Q: Which surface of the target, a thioredoxin from Eubacteriales, does this 70-residue minibinder cover? These are the starting sequences.

Target: MLTELTNQNYNEVFSTEKPLVVEFYSPTCTHCKRTEAGLNEVAEEQGENVVIAKCDITANPALAQQYDVTQLPTLLFIKNGDIREKLVGFTHKLIIAENIKKLV

Starting binder: QSAAARKRRKERLLRQFRRRAQSASVDEARELFARFVHEMTKDGDDDESEELVKLHKAYERLLARKAAAQ

Predicted structure:
Amino acid sequence: MLTELTNQNYNEVFSTEKPLVVEFYSPTCTHCKRTEAGLNEVAEEQGENVVIAKCDITANPALAQQYDVTQLPTLLFIKNGDIREKLVGFTHKLIIAENIKKLV
Amino acid sequence: QSAAARKRRKERLLRQFRRRAQSASVDEARELFARFVHEMTKDGDDDESEELVKLHKAYERLLARKAAAQ
């Protein structure tokens, strides 16, 4: 189950030492729904080895601006606060998993 | 495009991946894998196919062979 990222829990979510994946999405984005299905599968497979969160840009425009999110979906792959990869558009679960491996 | 045509296209992509990845470095193989996953799934109606499973297995076997060679 994906954590909803907001300004309220930002510090908690980003404090993890685990690989962190953040999906920026909107409620009407079809490619986001398809990408999120893959994110849910990866979350189930990886369990406690990764933190996977999602951020609704319509509810959190400041976070979207902070990370220069201009197209949806956008996935950020983060380790120790550093963005290691930024992927835009539909991303298949196999690509998500591969990018998580690069963060280990 | 028919289901049969989509399957034949995926089979061709799998063969191309195997051929191109044989001489690739680990970094090149990763990029090829991502490109071929994208090509097999870009139409949006087949995120789970036999050919995609085979592509993934071929990629994992390739990485294992390259790690063993070091």

A: It covers a patch formed by the target's loop residues F90 and H92, the following helix from K93 to K102, and R34 and E41 on another helix. The binder faces it with its second and third helices and the loop between them. All structures and outcomes here are computed, not measured. Each variant is compared with the reference, the best design so far, and replacements always refer to the binder.

Q: What does G44→Y + H56→Y do to the starting design?

A: Predicted binding is much weaker. In the reference, the binder's loop residue G44 grazes target R34, while H56, on the third helix, rests against target L94. The variant has no reliable pose. Either large ring could be hard to accommodate, but their effects cannot be separated.

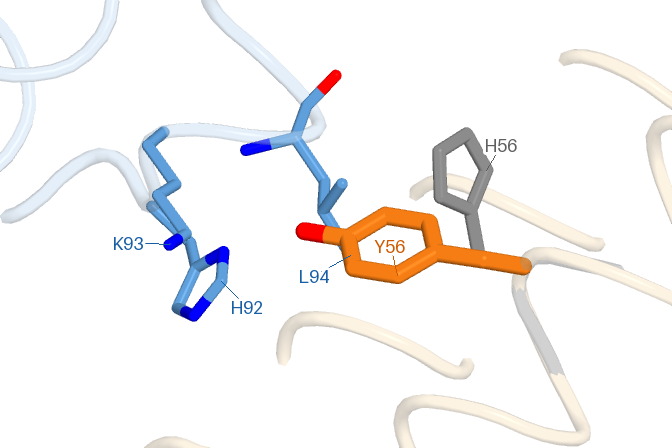
H56→Y laid onto the reference pose near target H92, K93 and L94, with the old side chain gray, the new one orange and target residues blue. The close-ups each come from a single predicted structure, whose polar contacts are dashed; the text counts only contacts that most of the models share.

Q: And H56→F alone?

A: This also gives much weaker predicted binding, with no dependable pose. Phenylalanine might seem a natural partner for target L94, but it is larger than histidine and lacks its ring nitrogens. The position may need histidine's size or polarity.

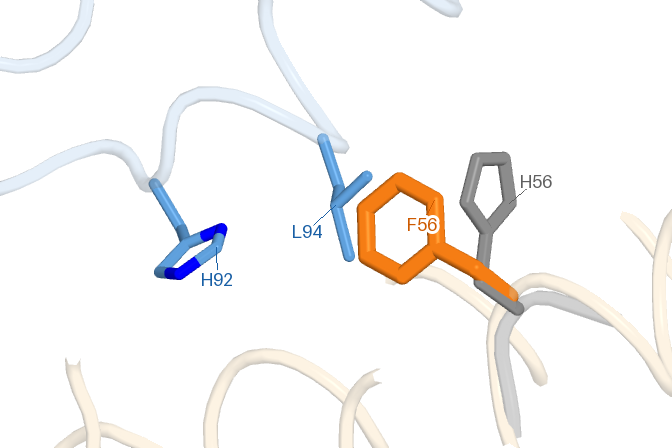
H56→F superimposed on the reference pose, with target H92 and L94.

Q: How does E60→T fare?

A: Binding is predicted to be much weaker, and the binder finds no clear placement. E60, on its third helix, has no consistent contact with the target, so the contacts do not explain this. Threonine branches close to the backbone and may suit the helix less well.

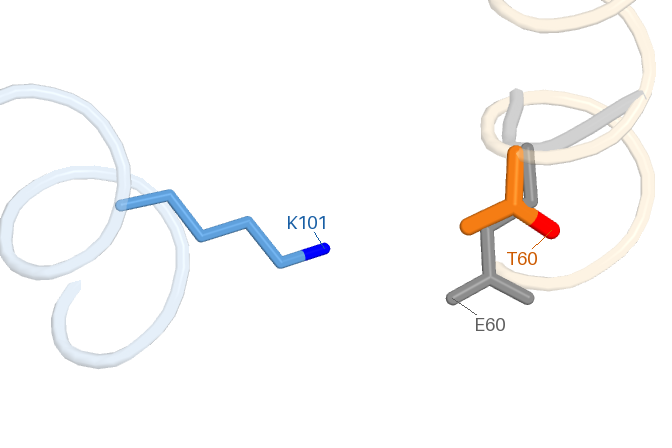
E60→T laid onto the reference pose, with target K101.

Q: What about R30→E + L52→S?

A: The pair makes predicted binding much weaker and leaves the pose uncertain. Binder R30, on the second helix, lies at the fringe of target E98 and K102, and L52, on the third, sits against target H92 and L94. Glutamate could repel E98, and serine gives up most of leucine's nonpolar surface. Either might be responsible.

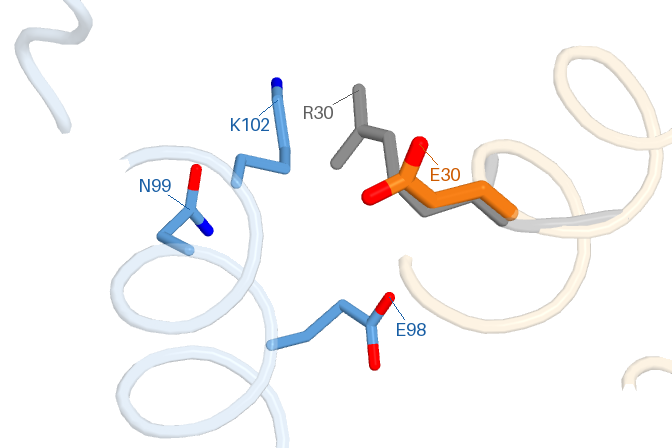
R30→E placed on the reference pose, with target E98, N99 and K102.

Q: What happens with A34→Y + Y59→R?

A: Predicted binding is weaker. On the binder's second helix, A34 only brushes target I95, whereas tyrosine lies against I95 and E98 and hydrogen-bonds to target N99. On the third helix, arginine trades Y59's packing and hydrogen bond with target E98 for a salt bridge. Binder V37 also loses touch with target L94. The new contacts apparently fail to repay the lost packing.

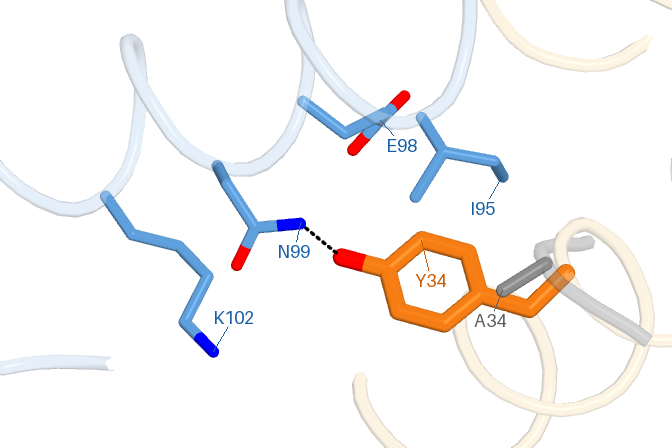
A34→Y with target I95, E98, N99 and K102.

Q: And R30→E + G44→E?

A: Much weaker binding is predicted, without a trustworthy pose. Both original residues touch the target only lightly, R30 at E98 and K102, and G44 at R34. Reversing the charge near target E98 is again a suspect, though it is not isolated here either.

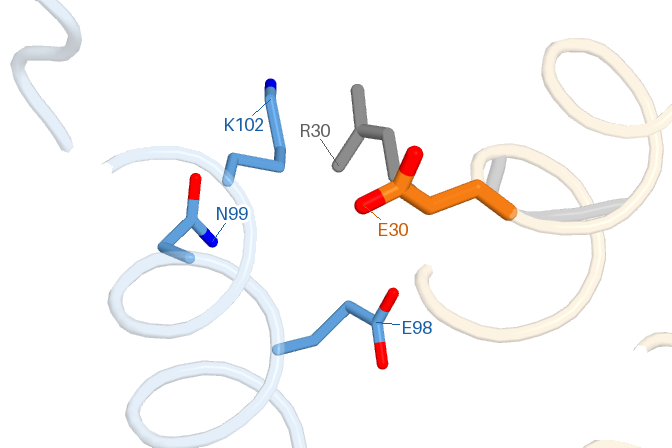
R30→E overlaid on the reference pose beside target E98, N99 and K102.

Q: What comes of E48→D + E60→Q?

A: Predicted binding weakens. The binder's loop residue E48 forms a salt bridge with target K93 but also lies near the like charge of target E41. The shorter aspartate keeps no regular contact, and the pose shifts. Position 60 makes no lasting contact before or after, and it is unclear which replacement causes the shift.

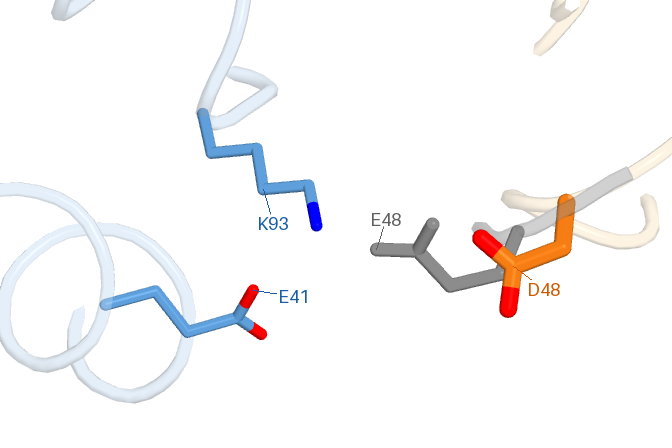
E48→D with target E41 and K93.

Q: How about V37→P + Y59→W?

A: The prediction is for much weaker binding, with no settled pose. Binder V37 nestles against target H92, L94 and I95, and proline is likely to distort the second helix there. Tryptophan is also bulkier than Y59 and lacks its hydroxyl, which may matter for the hydrogen bond to target E98.

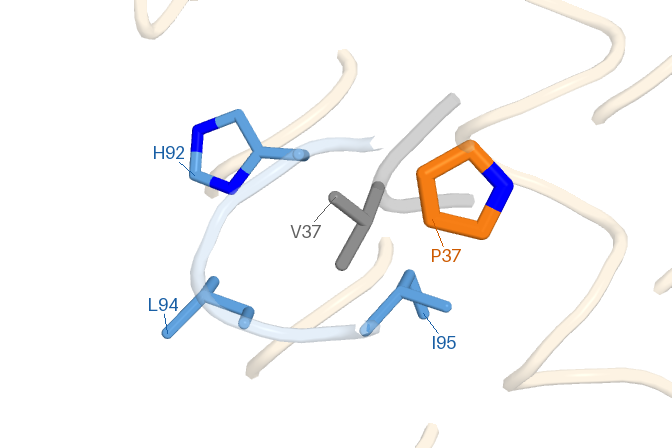
V37→P with target H92, L94 and I95.

Q: What does A34→L do?

A: Predicted binding is much stronger, and this variant becomes the reference. Where alanine hardly reaches target I95, leucine packs against both I95 and E98. It probably fills spare room with nonpolar surface, suiting the isoleucine and the carbon stem of the glutamate. As the only replacement, it earns the credit.

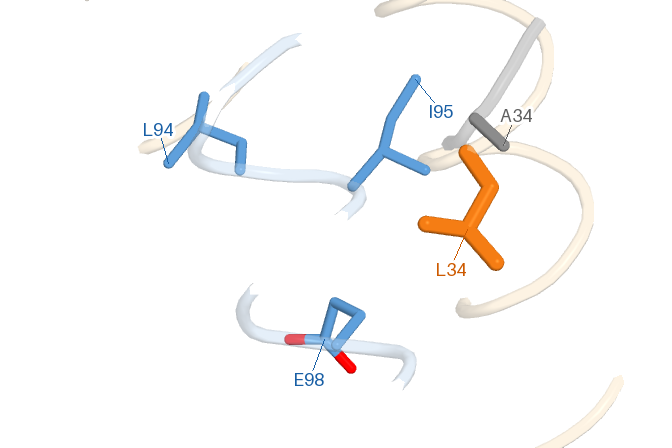
A34→L with target L94, I95 and E98.

Q: With L34 in place, what about F33→S + L52→M?

A: That makes predicted binding much weaker, and no reliable pose emerges. Binder F33, on the second helix, lies against target L94 and E98, and L52 against target H92 and L94. Serine removes an aromatic ring and methionine changes the shape of a nonpolar contact, so both could loosen the fit around L94.

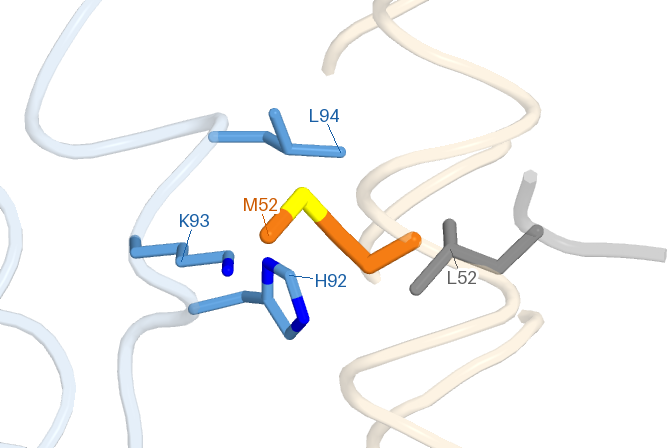
L52→M laid onto the reference pose, with target H92, K93 and L94.

Q: And T41→S?

A: Predicted binding is essentially unchanged, so the reference stays. At this position on the binder's second helix, serine keeps threonine's backbone-mediated hydrogen bond with target R34 and its packing against target H92, although binder L52 loses contact with target L94. Threonine's methyl group seems dispensable.

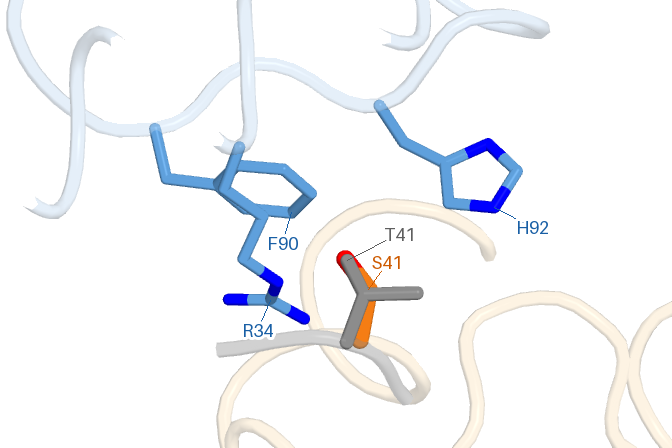
T41→S with target R34, F90 and H92.

Q: What follows from D47→H + L52→I?

A: Weaker binding is predicted. In the binder's loop, histidine retains D47's packing and backbone hydrogen bond with target H92 and adds contact with target F90, but gives up the salt bridge to target R34. Binder T41 loses its hydrogen bond to R34 too. Isoleucine at 52 only skims target H92 and L94. Both the looser hold on R34 and the poorer packing could contribute.

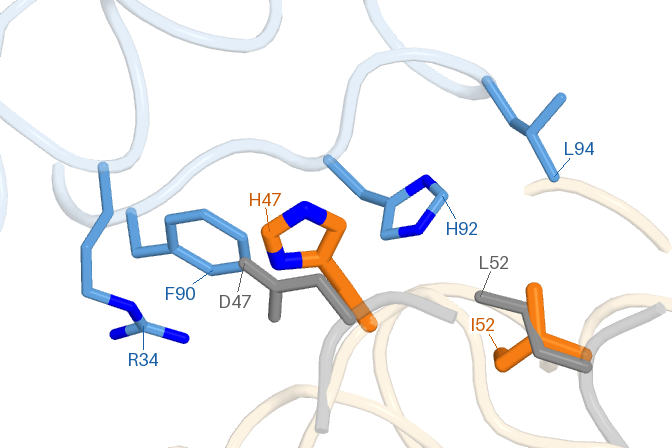
D47→H + L52→I with target R34, F90, H92 and L94.

Q: How does L34→K + L52→T turn out?

A: Predicted binding becomes much weaker, and the pose is unresolved. Lysine brings a charge to where binder L34 meets target I95 and E98, while threonine is smaller and more polar than the L52 that meets target H92 and L94. Both plausibly erode nonpolar packing, whatever attraction lysine might have for E98.

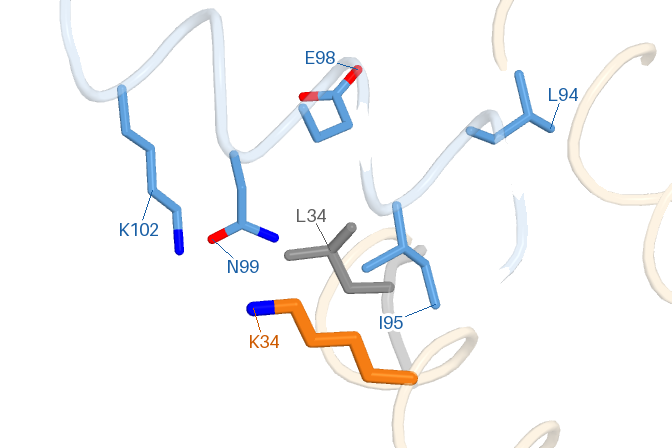
L34→K with target L94, I95, E98, N99 and K102.

Q: What about F33→W + E48→D?

A: Binding is predicted to be much weaker. Tryptophan still lies against target L94 and E98, but binder V37 loses L94, perhaps displaced by the larger ring. Aspartate at 48 gives up the salt bridge and merely grazes target H92 and K93. A new salt bridge from binder E31 to target K102 evidently does not compensate.

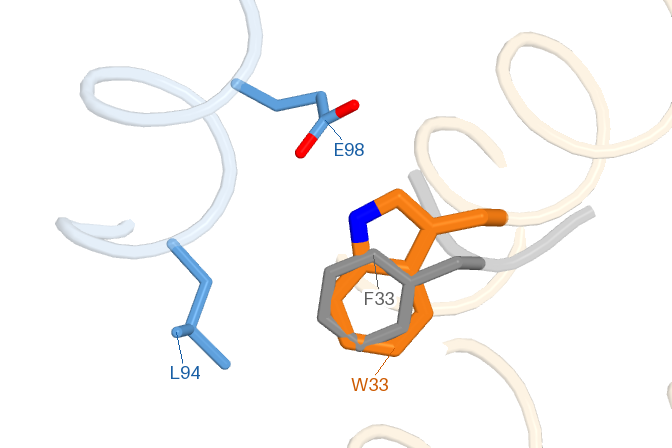
F33→W with target L94 and E98.

Q: And K42→I + E48→H?

A: Predicted binding is stronger, and both replacements enter the reference. Histidine at 48 hydrogen-bonds to target E41, where glutamate presented a like charge. That relief may outweigh losing the salt bridge to target K93 and binder L52's contact with target L94. Aspartate, by comparison, keeps the negative charge. Position 42, on the second helix, has no persistent target contact with either side chain, but an indirect contribution remains possible.

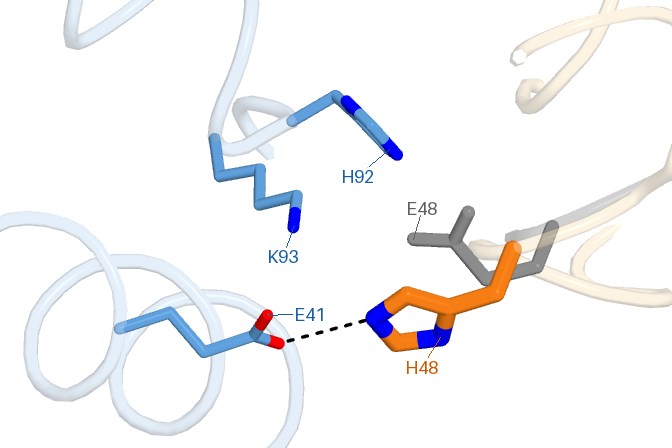
E48→H with target E41, H92 and K93.

Q: What does T41→S + G44→D do on that background?

A: It yields stronger predicted binding, and the pair is carried forward. Binder S41 keeps the backbone hydrogen bond with target R34 and packs against target F90 instead of H92. D44 makes its own backbone-mediated hydrogen bond with R34, which glycine scarcely touched. Binder D45 now rests against R34 and binder R30 against target E98, while F33 loses E98. Since T41→S was neutral earlier, aspartate beside the positive arginine is the likelier cause, though it is never tested alone.

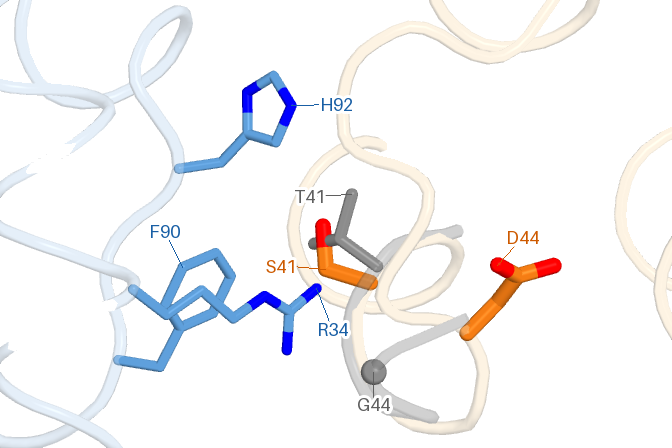
T41→S + G44→D with target R34, F90 and H92.

Q: How does R30→Y + H56→Y fare?

A: Predicted binding is much weaker, with no credible pose, and the reference stands. Binder R30 now lies against target E98 and K102 and forms a salt bridge with E98, which tyrosine cannot make. Replacing H56 again puts a larger ring beside target L94, as in the earlier variants at that position. Either change could be costly.

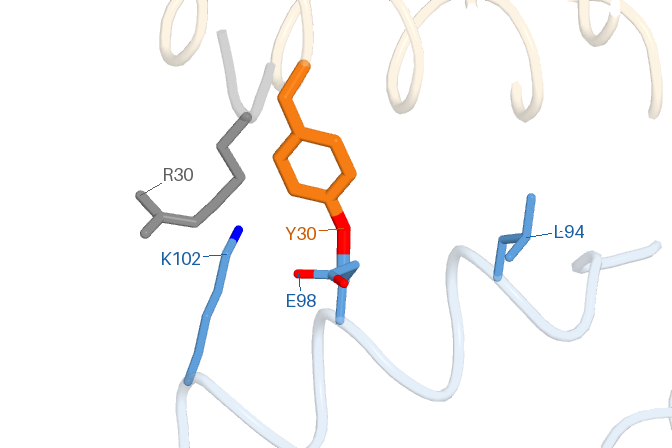
R30→Y laid onto the reference pose, with target L94, E98 and K102.

Q: Which design is best overall?

A: The one carrying A34→L + T41→S + K42→I + G44→D + E48→H. Its predicted binding is much stronger than the starting design's, and its interface is modelled with confidence.

Final binder: QSAAARKRRKERLLRQFRRRAQSASVDEARELFLRFVHEMSIDDDDDHSEELVKLHKAYERLLARKAAAQ

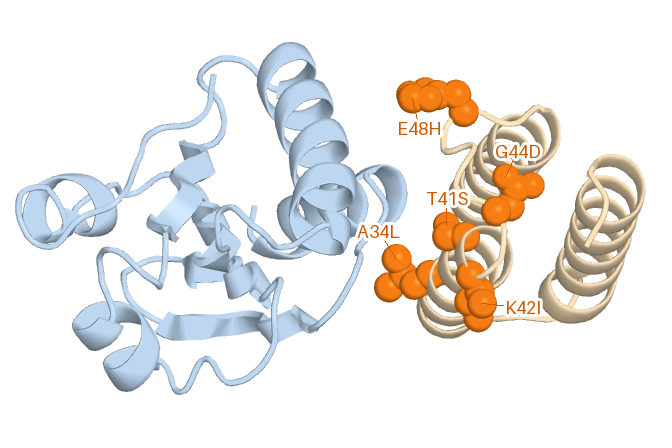
The whole final complex, with the target pale blue, the binder pale orange and side chains that differ from the start as orange spheres.

Q: What does this target want from a binder?

A: The predictions favor closely fitted packing around target H92, L94 and I95, supplied by binder F33, L34, V37, L52 and H56. The clearest gain comes from a medium-sized nonpolar side chain, leucine, at 34. Target E98 is met by binder R30's positive charge and Y59's ring and hydrogen bond. Target R34 appears to suit an acidic binder loop, with D44, D45 and the salt-bridging D47, alongside a small serine or threonine at 41. Near target E41, the predictions lean toward histidine at binder position 48 over an acid.

On the binder, they disfavor phenylalanine at 56 and threonine at 60, even though 60 makes no regular contact. Other warnings are less certain because they come from paired replacements: tyrosine at 56, proline at 37, and any of the tested departures from R30, F33, D47, L52 or Y59. An added salt bridge does not appear to make up for disturbed packing around target L94.